Side-chain variants of a minibinder against a helix-turn-helix regulator

The target is a helix-turn-helix transcriptional regulator from Actinomycetes, or possibly one domain of it.

Target sequence: MPREPRRPHPGRVVFANRLRQLRLDAHMTQEQVAHRADLDRSFYVDVENGRHSVGLDRILDIADALNVEPASLFQRPT

Starting binder, 92 residues: SRSVESVEVIERDGDEVVTSTYSDGTQLIAELIGGRISISEVSANGNERLKWSFPAQSPEMARDVMAFFRDNPEFFAEDPNNPYEDDEDLDQ

Folding the sequences together gives this model.
Amino acid sequence: MPREPRRPHPGRVVFANRLRQLRLDAHMTQEQVAHRADLDRSFYVDVENGRHSVGLDRILDIADALNVEPASLFQRPT
Amino acid sequence: SRSVESVEVIERDGDEVVTSTYSDGTQLIAELIGGRISISEVSANGNERLKWSFPAQSPEMARDVMAFFRDNPEFFAEDPNNPYEDDEDLDQ
Repeated sequence: MPREPRRPHPGRVVFANRLRQLRLDAHMTQEQVAHRADLDRSFYVDVENGRHSVGLDRILDIADALNVEPASLFQRPT
Repeated sequence: SRSVESVEVIERDGDEVVTSTYSDGTQLIAELIGGRISISEVSANGNERLKWSFPAQSPEMARDVMAFFRDNPEFFAEDPNNPYEDDEDLDQ
């Protein structure tokens, strides 16, 4: 097997998966979310793919861009 | 970036306080008190700023939010700057 990339920290993956779910539920593209949140698009894509974490202020900006309560971003899928 | 030095969890009567302390002297405090979650940042100088507060919509939401802060303090410790090269263009 090819050598896997070093796995992201588990918190990055958990957050990324929830973020993707919420974005898709809002019917928004990654570009639209990044634009509304005033984030660099490549940075946002890295966050949503679990390759980068994100600070609390940016999390609040993302929640606002998605029109969701910020708490939703920390919930596990049901 | 900063590293996690400690995480302290205090639980009492259904309330919970999670305090993460970082190598630069800052702290992140997540509190579940009376069904309300509050997230605060504490600067190295000891100044506390409430960043966010909301009533939990369910015990399951409260558990998940508090668990994230308890289990993933390093998620909040990372440098928000993009590790790709674009730092050179703005701060030089």

The site on the target combines nonpolar helix residues, including Val14, Phe15, Leu56, Leu60, Pro70, Ala71 and Phe74, with polar ones such as Arg12, Ser53, Asp57, Gln75 and Arg76. The binder meets it with strands, a helix and the long loop that follows the helix. All structures and outcomes here are computed, and none has been tested by experiment.

Each candidate is made from, and compared with, the working design, meaning the best one so far. Mutations always refer to the binder.

1. W52I/M61H is predicted to bind worse than the starting design. On a binder strand, Trp52 lies against the target's Leu60, Pro70, Ala71 and Phe74, and Ile52 keeps all but Ala71. On the binder helix, His61 also gives up methionine's contact with Ala71, while staying against target Gln75 and hydrogen bonding to the Phe74 backbone. The binder shifts, and its Val65 leaves Ala71 too. Uncovering that alanine may be the cost, although either mutation could be responsible.

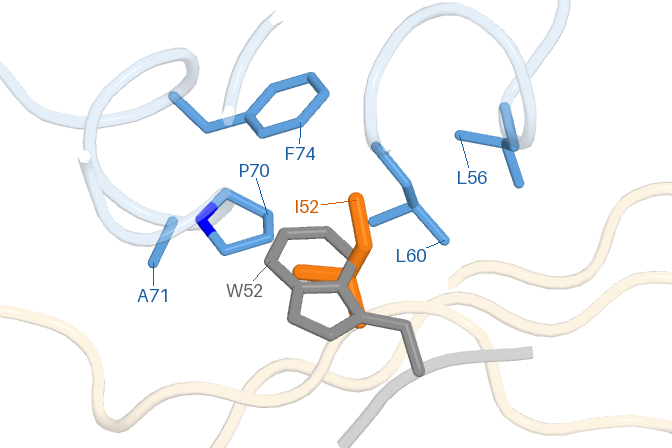
W52I, with the old side chain gray, the new one orange, and target Leu56, Leu60, Pro70, Ala71 and Phe74 blue. Each close-up shows one of several predicted models, with close polar atoms joined by dashes; some don't hold up in repeat predictions, and the text doesn't count them.

2. With F76Y/P83H, both in the binder's long loop, predicted affinity is lower. Phe76 rests against target Phe74, whereas Tyr76 only grazes it and the target's Val54, Leu56 and Ile59. His83 loses the proline's contact with target His52. A hydroxyl may be unwelcome in such nonpolar surroundings, but the two losses cannot be separated.

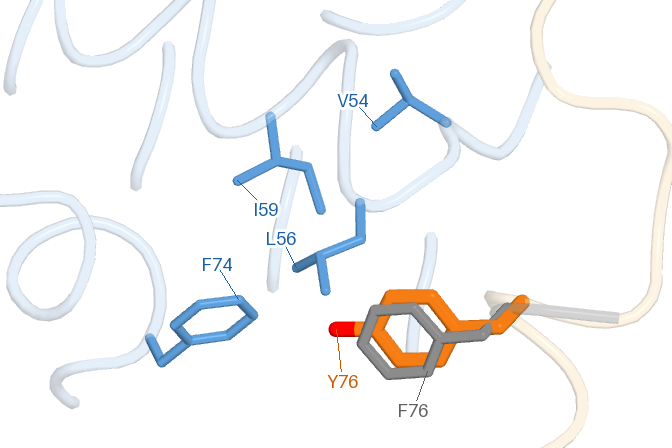
F76Y beside target Val54, Leu56, Ile59 and Phe74.

3. K51R/R63E leaves predicted affinity about unchanged. On the strand, Arg51 preserves the lysine's salt bridge to target Asp57 but not its contact with Leu56, and the binder shifts. Its helix position 63 makes no lasting contact with either charge. The starting sequence remains the working design.

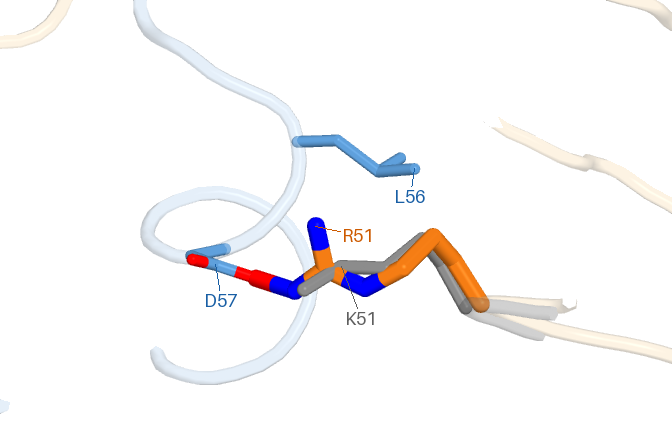
K51R with target Leu56 and Asp57.

4. W52F/M61Q is more likely to bind, by the model, and becomes the working design. Phe52 covers the same target residues as tryptophan, namely Leu60, Pro70, Ala71 and Phe74, with a smaller ring. Gln61 gives up target Ala71 but adds a hydrogen bond to its contact with target Gln75, and binder Glu41 now meets target Leu56. A neater aromatic fit, the new bond or both may account for the gain.

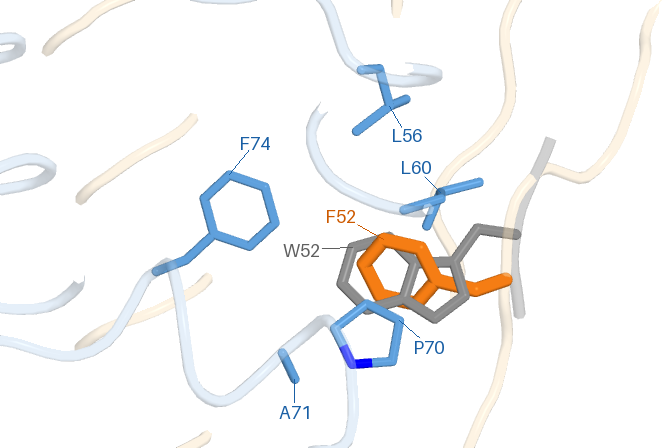
W52F among target Leu56, Leu60, Pro70, Ala71 and Phe74.

5. E78A is predicted to bind about as well as the working design and is not kept. Glu78, in the binder loop, forms a salt bridge with target Arg12 and hydrogen bonds with His52 and Ser53. Alanine loses them all, the binder shifts, and its Tyr84 reaches target Asp40. The lost bonds may be worth little because water competes for the same groups.

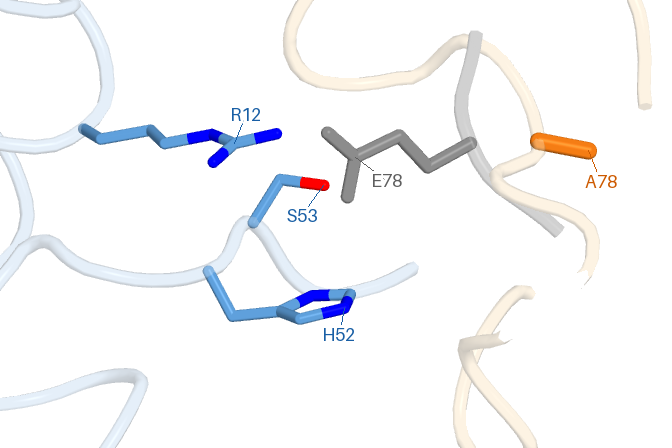
E78A near target Arg12, His52 and Ser53.

6. F76R/E78Q makes no clear difference to predicted affinity and is set aside. Arg76 loses the ring's contact with target Phe74 and merely brushes Ser53 and Val54, while Gln78 only skims target Arg12 and Ser53. The binder resettles, bringing its Leu28 onto target Leu56 and its Asn72 onto target Val14, which may offset the losses.

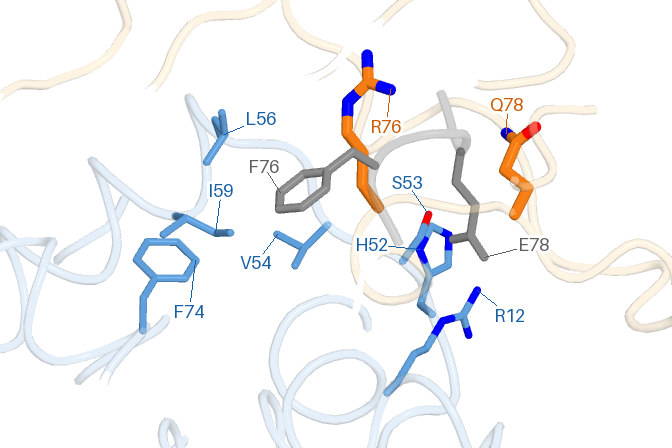
F76R/E78Q with target residues including Arg12, Ser53, Val54 and Phe74.

7. D64Q/E78W is about equally likely to bind, by the model, so the working design stands. On the binder helix, Gln64 lacks the aspartate's salt bridge to target Arg76, but still bonds to that residue's backbone and adds a hydrogen bond to Gln75. Trp78 drops the salt bridge to target Arg12, lies against His52 and Ser53, and still bonds to the serine. Both salt bridges appear replaceable.

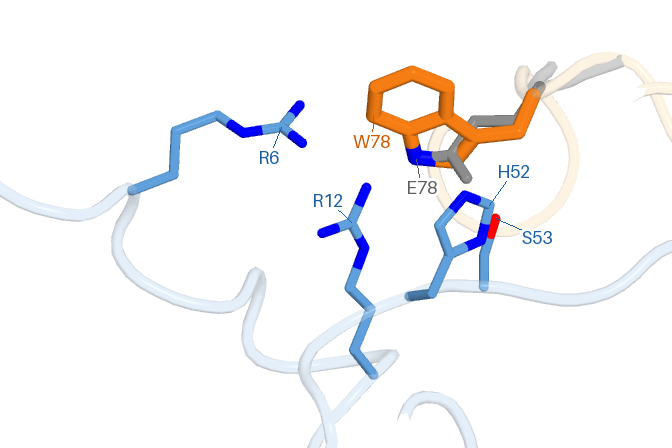
E78W with target Arg6, Arg12, His52 and Ser53.

8. For L28M/Q61S, predicted affinity is much lower. Met28, on a strand, presses on target Leu56, which leucine hardly reaches. Ser61 still hydrogen bonds to target Gln75 but no longer lies against it, and binder Glu78 loses its hydrogen bonds. Serine may be too short, although the methionine could share the blame, and the contacts do not fully explain so large a fall.

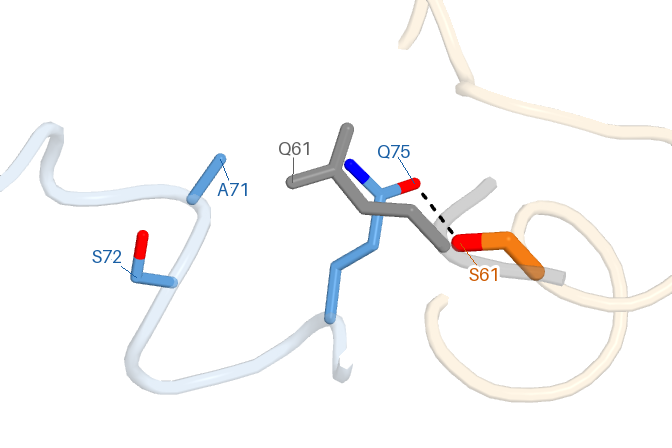
Q61S beside target Ala71, Ser72 and Gln75.

9. V65I/Y84T is predicted to bind far worse. On the binder helix, Ile65 retains the valine's contacts with target Ala71 and Phe74 and adds Gln75. In the loop, Thr84 loses the tyrosine's contact with target Phe43. Crowding by the extra methyl group and loss of the aromatic pairing are both plausible causes.

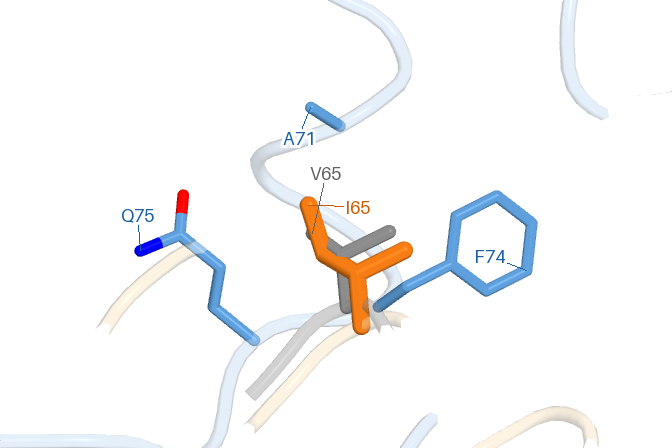
V65I against target Ala71, Phe74 and Gln75.

10. Predicted affinity is higher with I39V/N72Y, and both mutations are carried forward. Strand position 39 only grazes target Leu56 with either side chain. Just past the binder helix, Asn72 hydrogen bonds to the backbone of target Gly11, whereas Tyr72 gives up that bond and spreads over Pro10, Gly11 and Val14. Glycine leaves room for a flat ring to approach a helix, so the tyrosine is a plausible contributor, though it is not tested alone.

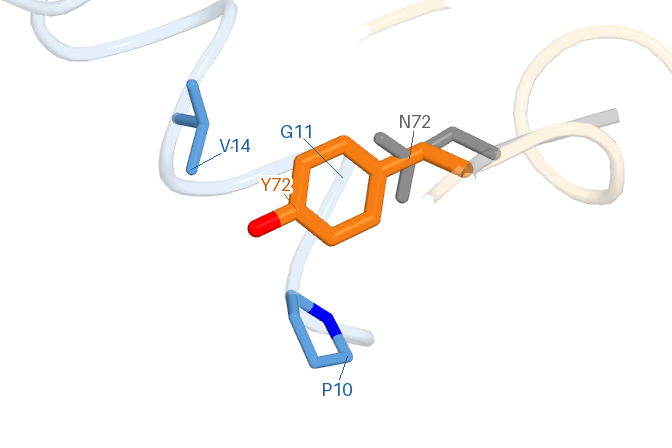
N72Y with target Pro10, Gly11 and Val14.

11. Y72D/Y84D is less likely to bind, by the model. Asp72 restores the hydrogen bond to the backbone of target Gly11 but abandons Pro10 and Val14. Binder position 84 has no persistent contact here, before or after. This suggests that nonpolar coverage outweighs the bond, although the added negative charges may also matter.

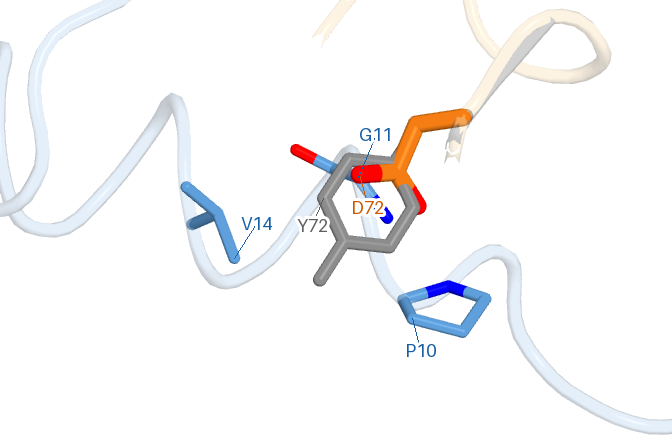
Y72D with target Pro10, Gly11 and Val14.

12. E85L has essentially the same predicted affinity and is not adopted. Glu85, late in the binder loop, has no stable partner in the working design. Leucine only brushes target His52 as the binder shifts, and presumably buries too little surface to help.

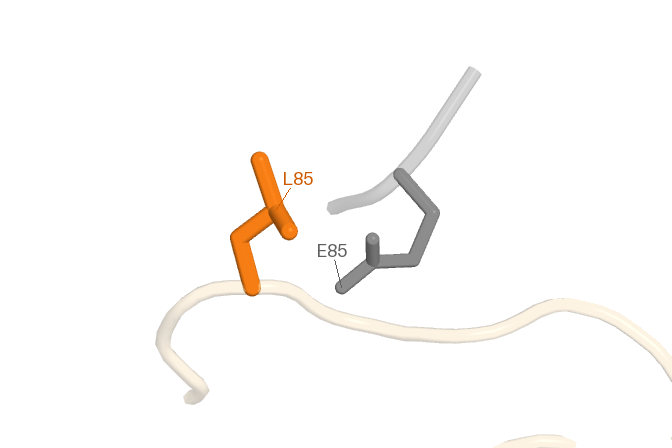
E85L, with the old binder laid onto the new pose and no target residue close enough to draw.

13. F52W is predicted to bind worse. Both rings touch the target's Leu60, Pro70, Ala71 and Phe74, and binder Val39 even gains contact with Leu56, so the contacts do not explain the decline. As a single mutation, it does show that the model prefers phenylalanine here, perhaps because tryptophan is too bulky to sit as comfortably.

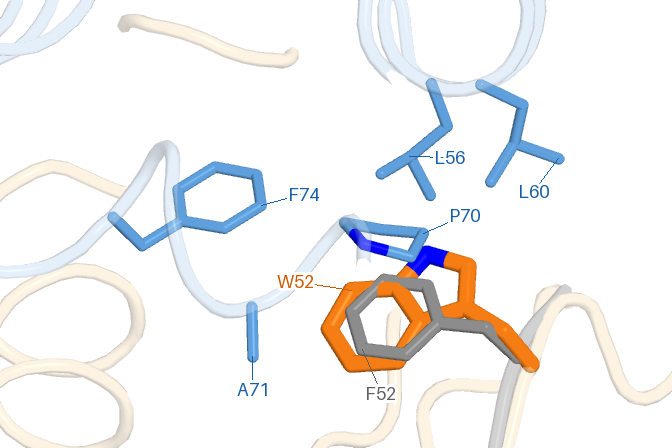
F52W among target Leu56, Leu60, Pro70, Ala71 and Phe74.

14. With E41L/E78R, predicted affinity holds about level, and the working design stays. On a strand, Leu41 loses the glutamate's contact with target Leu56, but the binder shifts and its Val39 and Lys51 meet that leucine instead. Arg78 loses the links to target Arg12 and Ser53, again suggesting that this loop position contributes little.

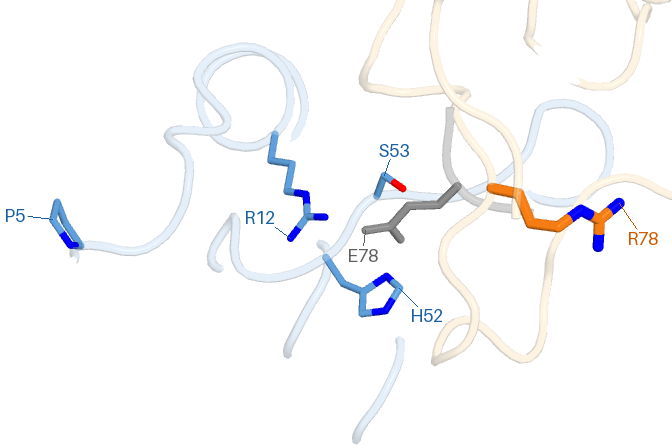
E78R near target Pro5, Arg12, His52 and Ser53.

15. E41R is predicted to bind better and becomes the working design. Arg41 lies against target Leu56 as glutamate does, and the binder's Leu28, Val39 and Lys51 now join it there. Arginine's long stem may complete a cluster that Leu41 does not join. Its positive charge may also suit the neighboring target Asp57, although no salt bridge between them appears.

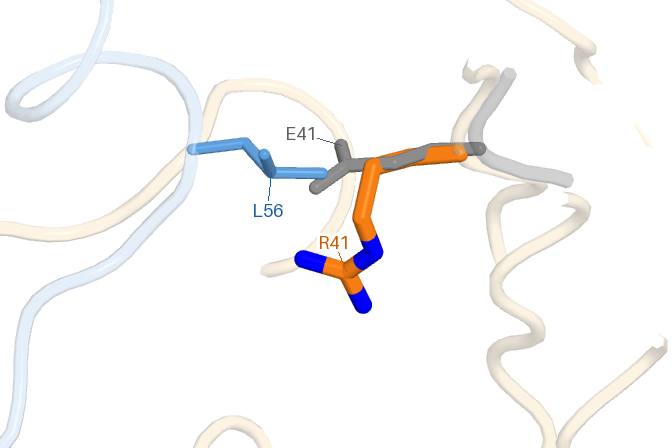
E41R against target Leu56.

16. E85G lowers predicted affinity and is not kept. In the current working design, the backbone of Glu85 hydrogen bonds to target Arg58. With glycine that bond disappears, binder Asn82 and Pro83 leave target Phe43, and binder Leu28 leaves target Leu56. Glycine has the same backbone bonding groups, so added flexibility in the loop is a likely explanation.

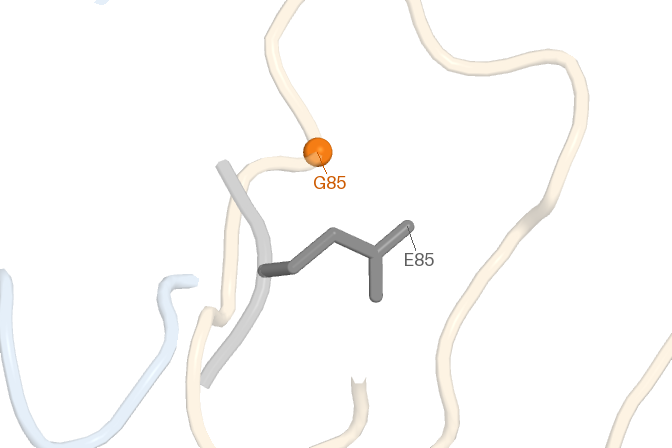
E85G, with the old binder laid onto the new pose and no target residue near enough to show.

The best design overall is candidate 15. It carries I39V/E41R/W52F/M61Q/N72Y and is predicted to bind far better than the starting design, with a confidently modelled interface.

Final sequence: SRSVESVEVIERDGDEVVTSTYSDGTQLIAELIGGRISVSRVSANGNERLKFSFPAQSPEQARDVMAFFRDYPEFFAEDPNNPYEDDEDLDQ

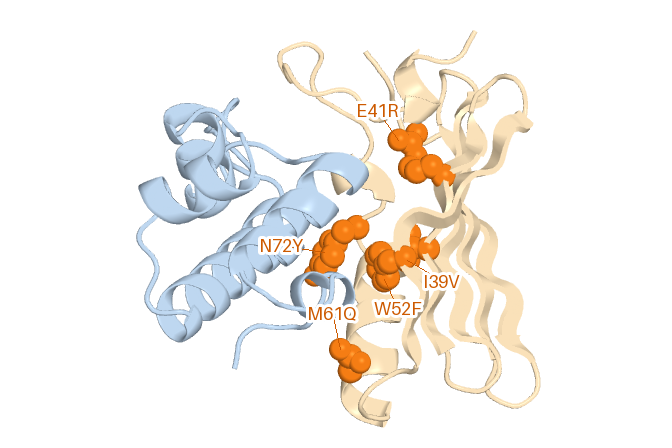
The whole final complex, with the target pale blue, the binder pale orange and the side chains that differ from the start as orange spheres.

The predictions favor a nonpolar core around target Phe74, supplied by the binder's Phe52, Val65, Phe68, Phe69 and Phe76, with binder Phe75 extending it to target Phe15 and Val54. At binder position 52, phenylalanine is preferred to tryptophan. At position 41, arginine is favored, enclosing target Leu56 together with binder Leu28, Val39 and Lys51, the last of which also pairs with target Asp57. On the weaker evidence of paired mutations, the model favors tyrosine at binder position 72, covering target Pro10, Gly11 and Val14, and glutamine at 61, long enough both to touch and to bond to target Gln75.

Binder position 78 tolerates very different side chains, so its salt bridge seems optional. The predictions argue against glycine at binder position 85, where the loop runs along target Phe43 and Arg58. They also disfavor W52I/M61H, F76Y/P83H and Y72D/Y84D, and most strongly L28M/Q61S and V65I/Y84T, though in each case the penalty belongs to the pair.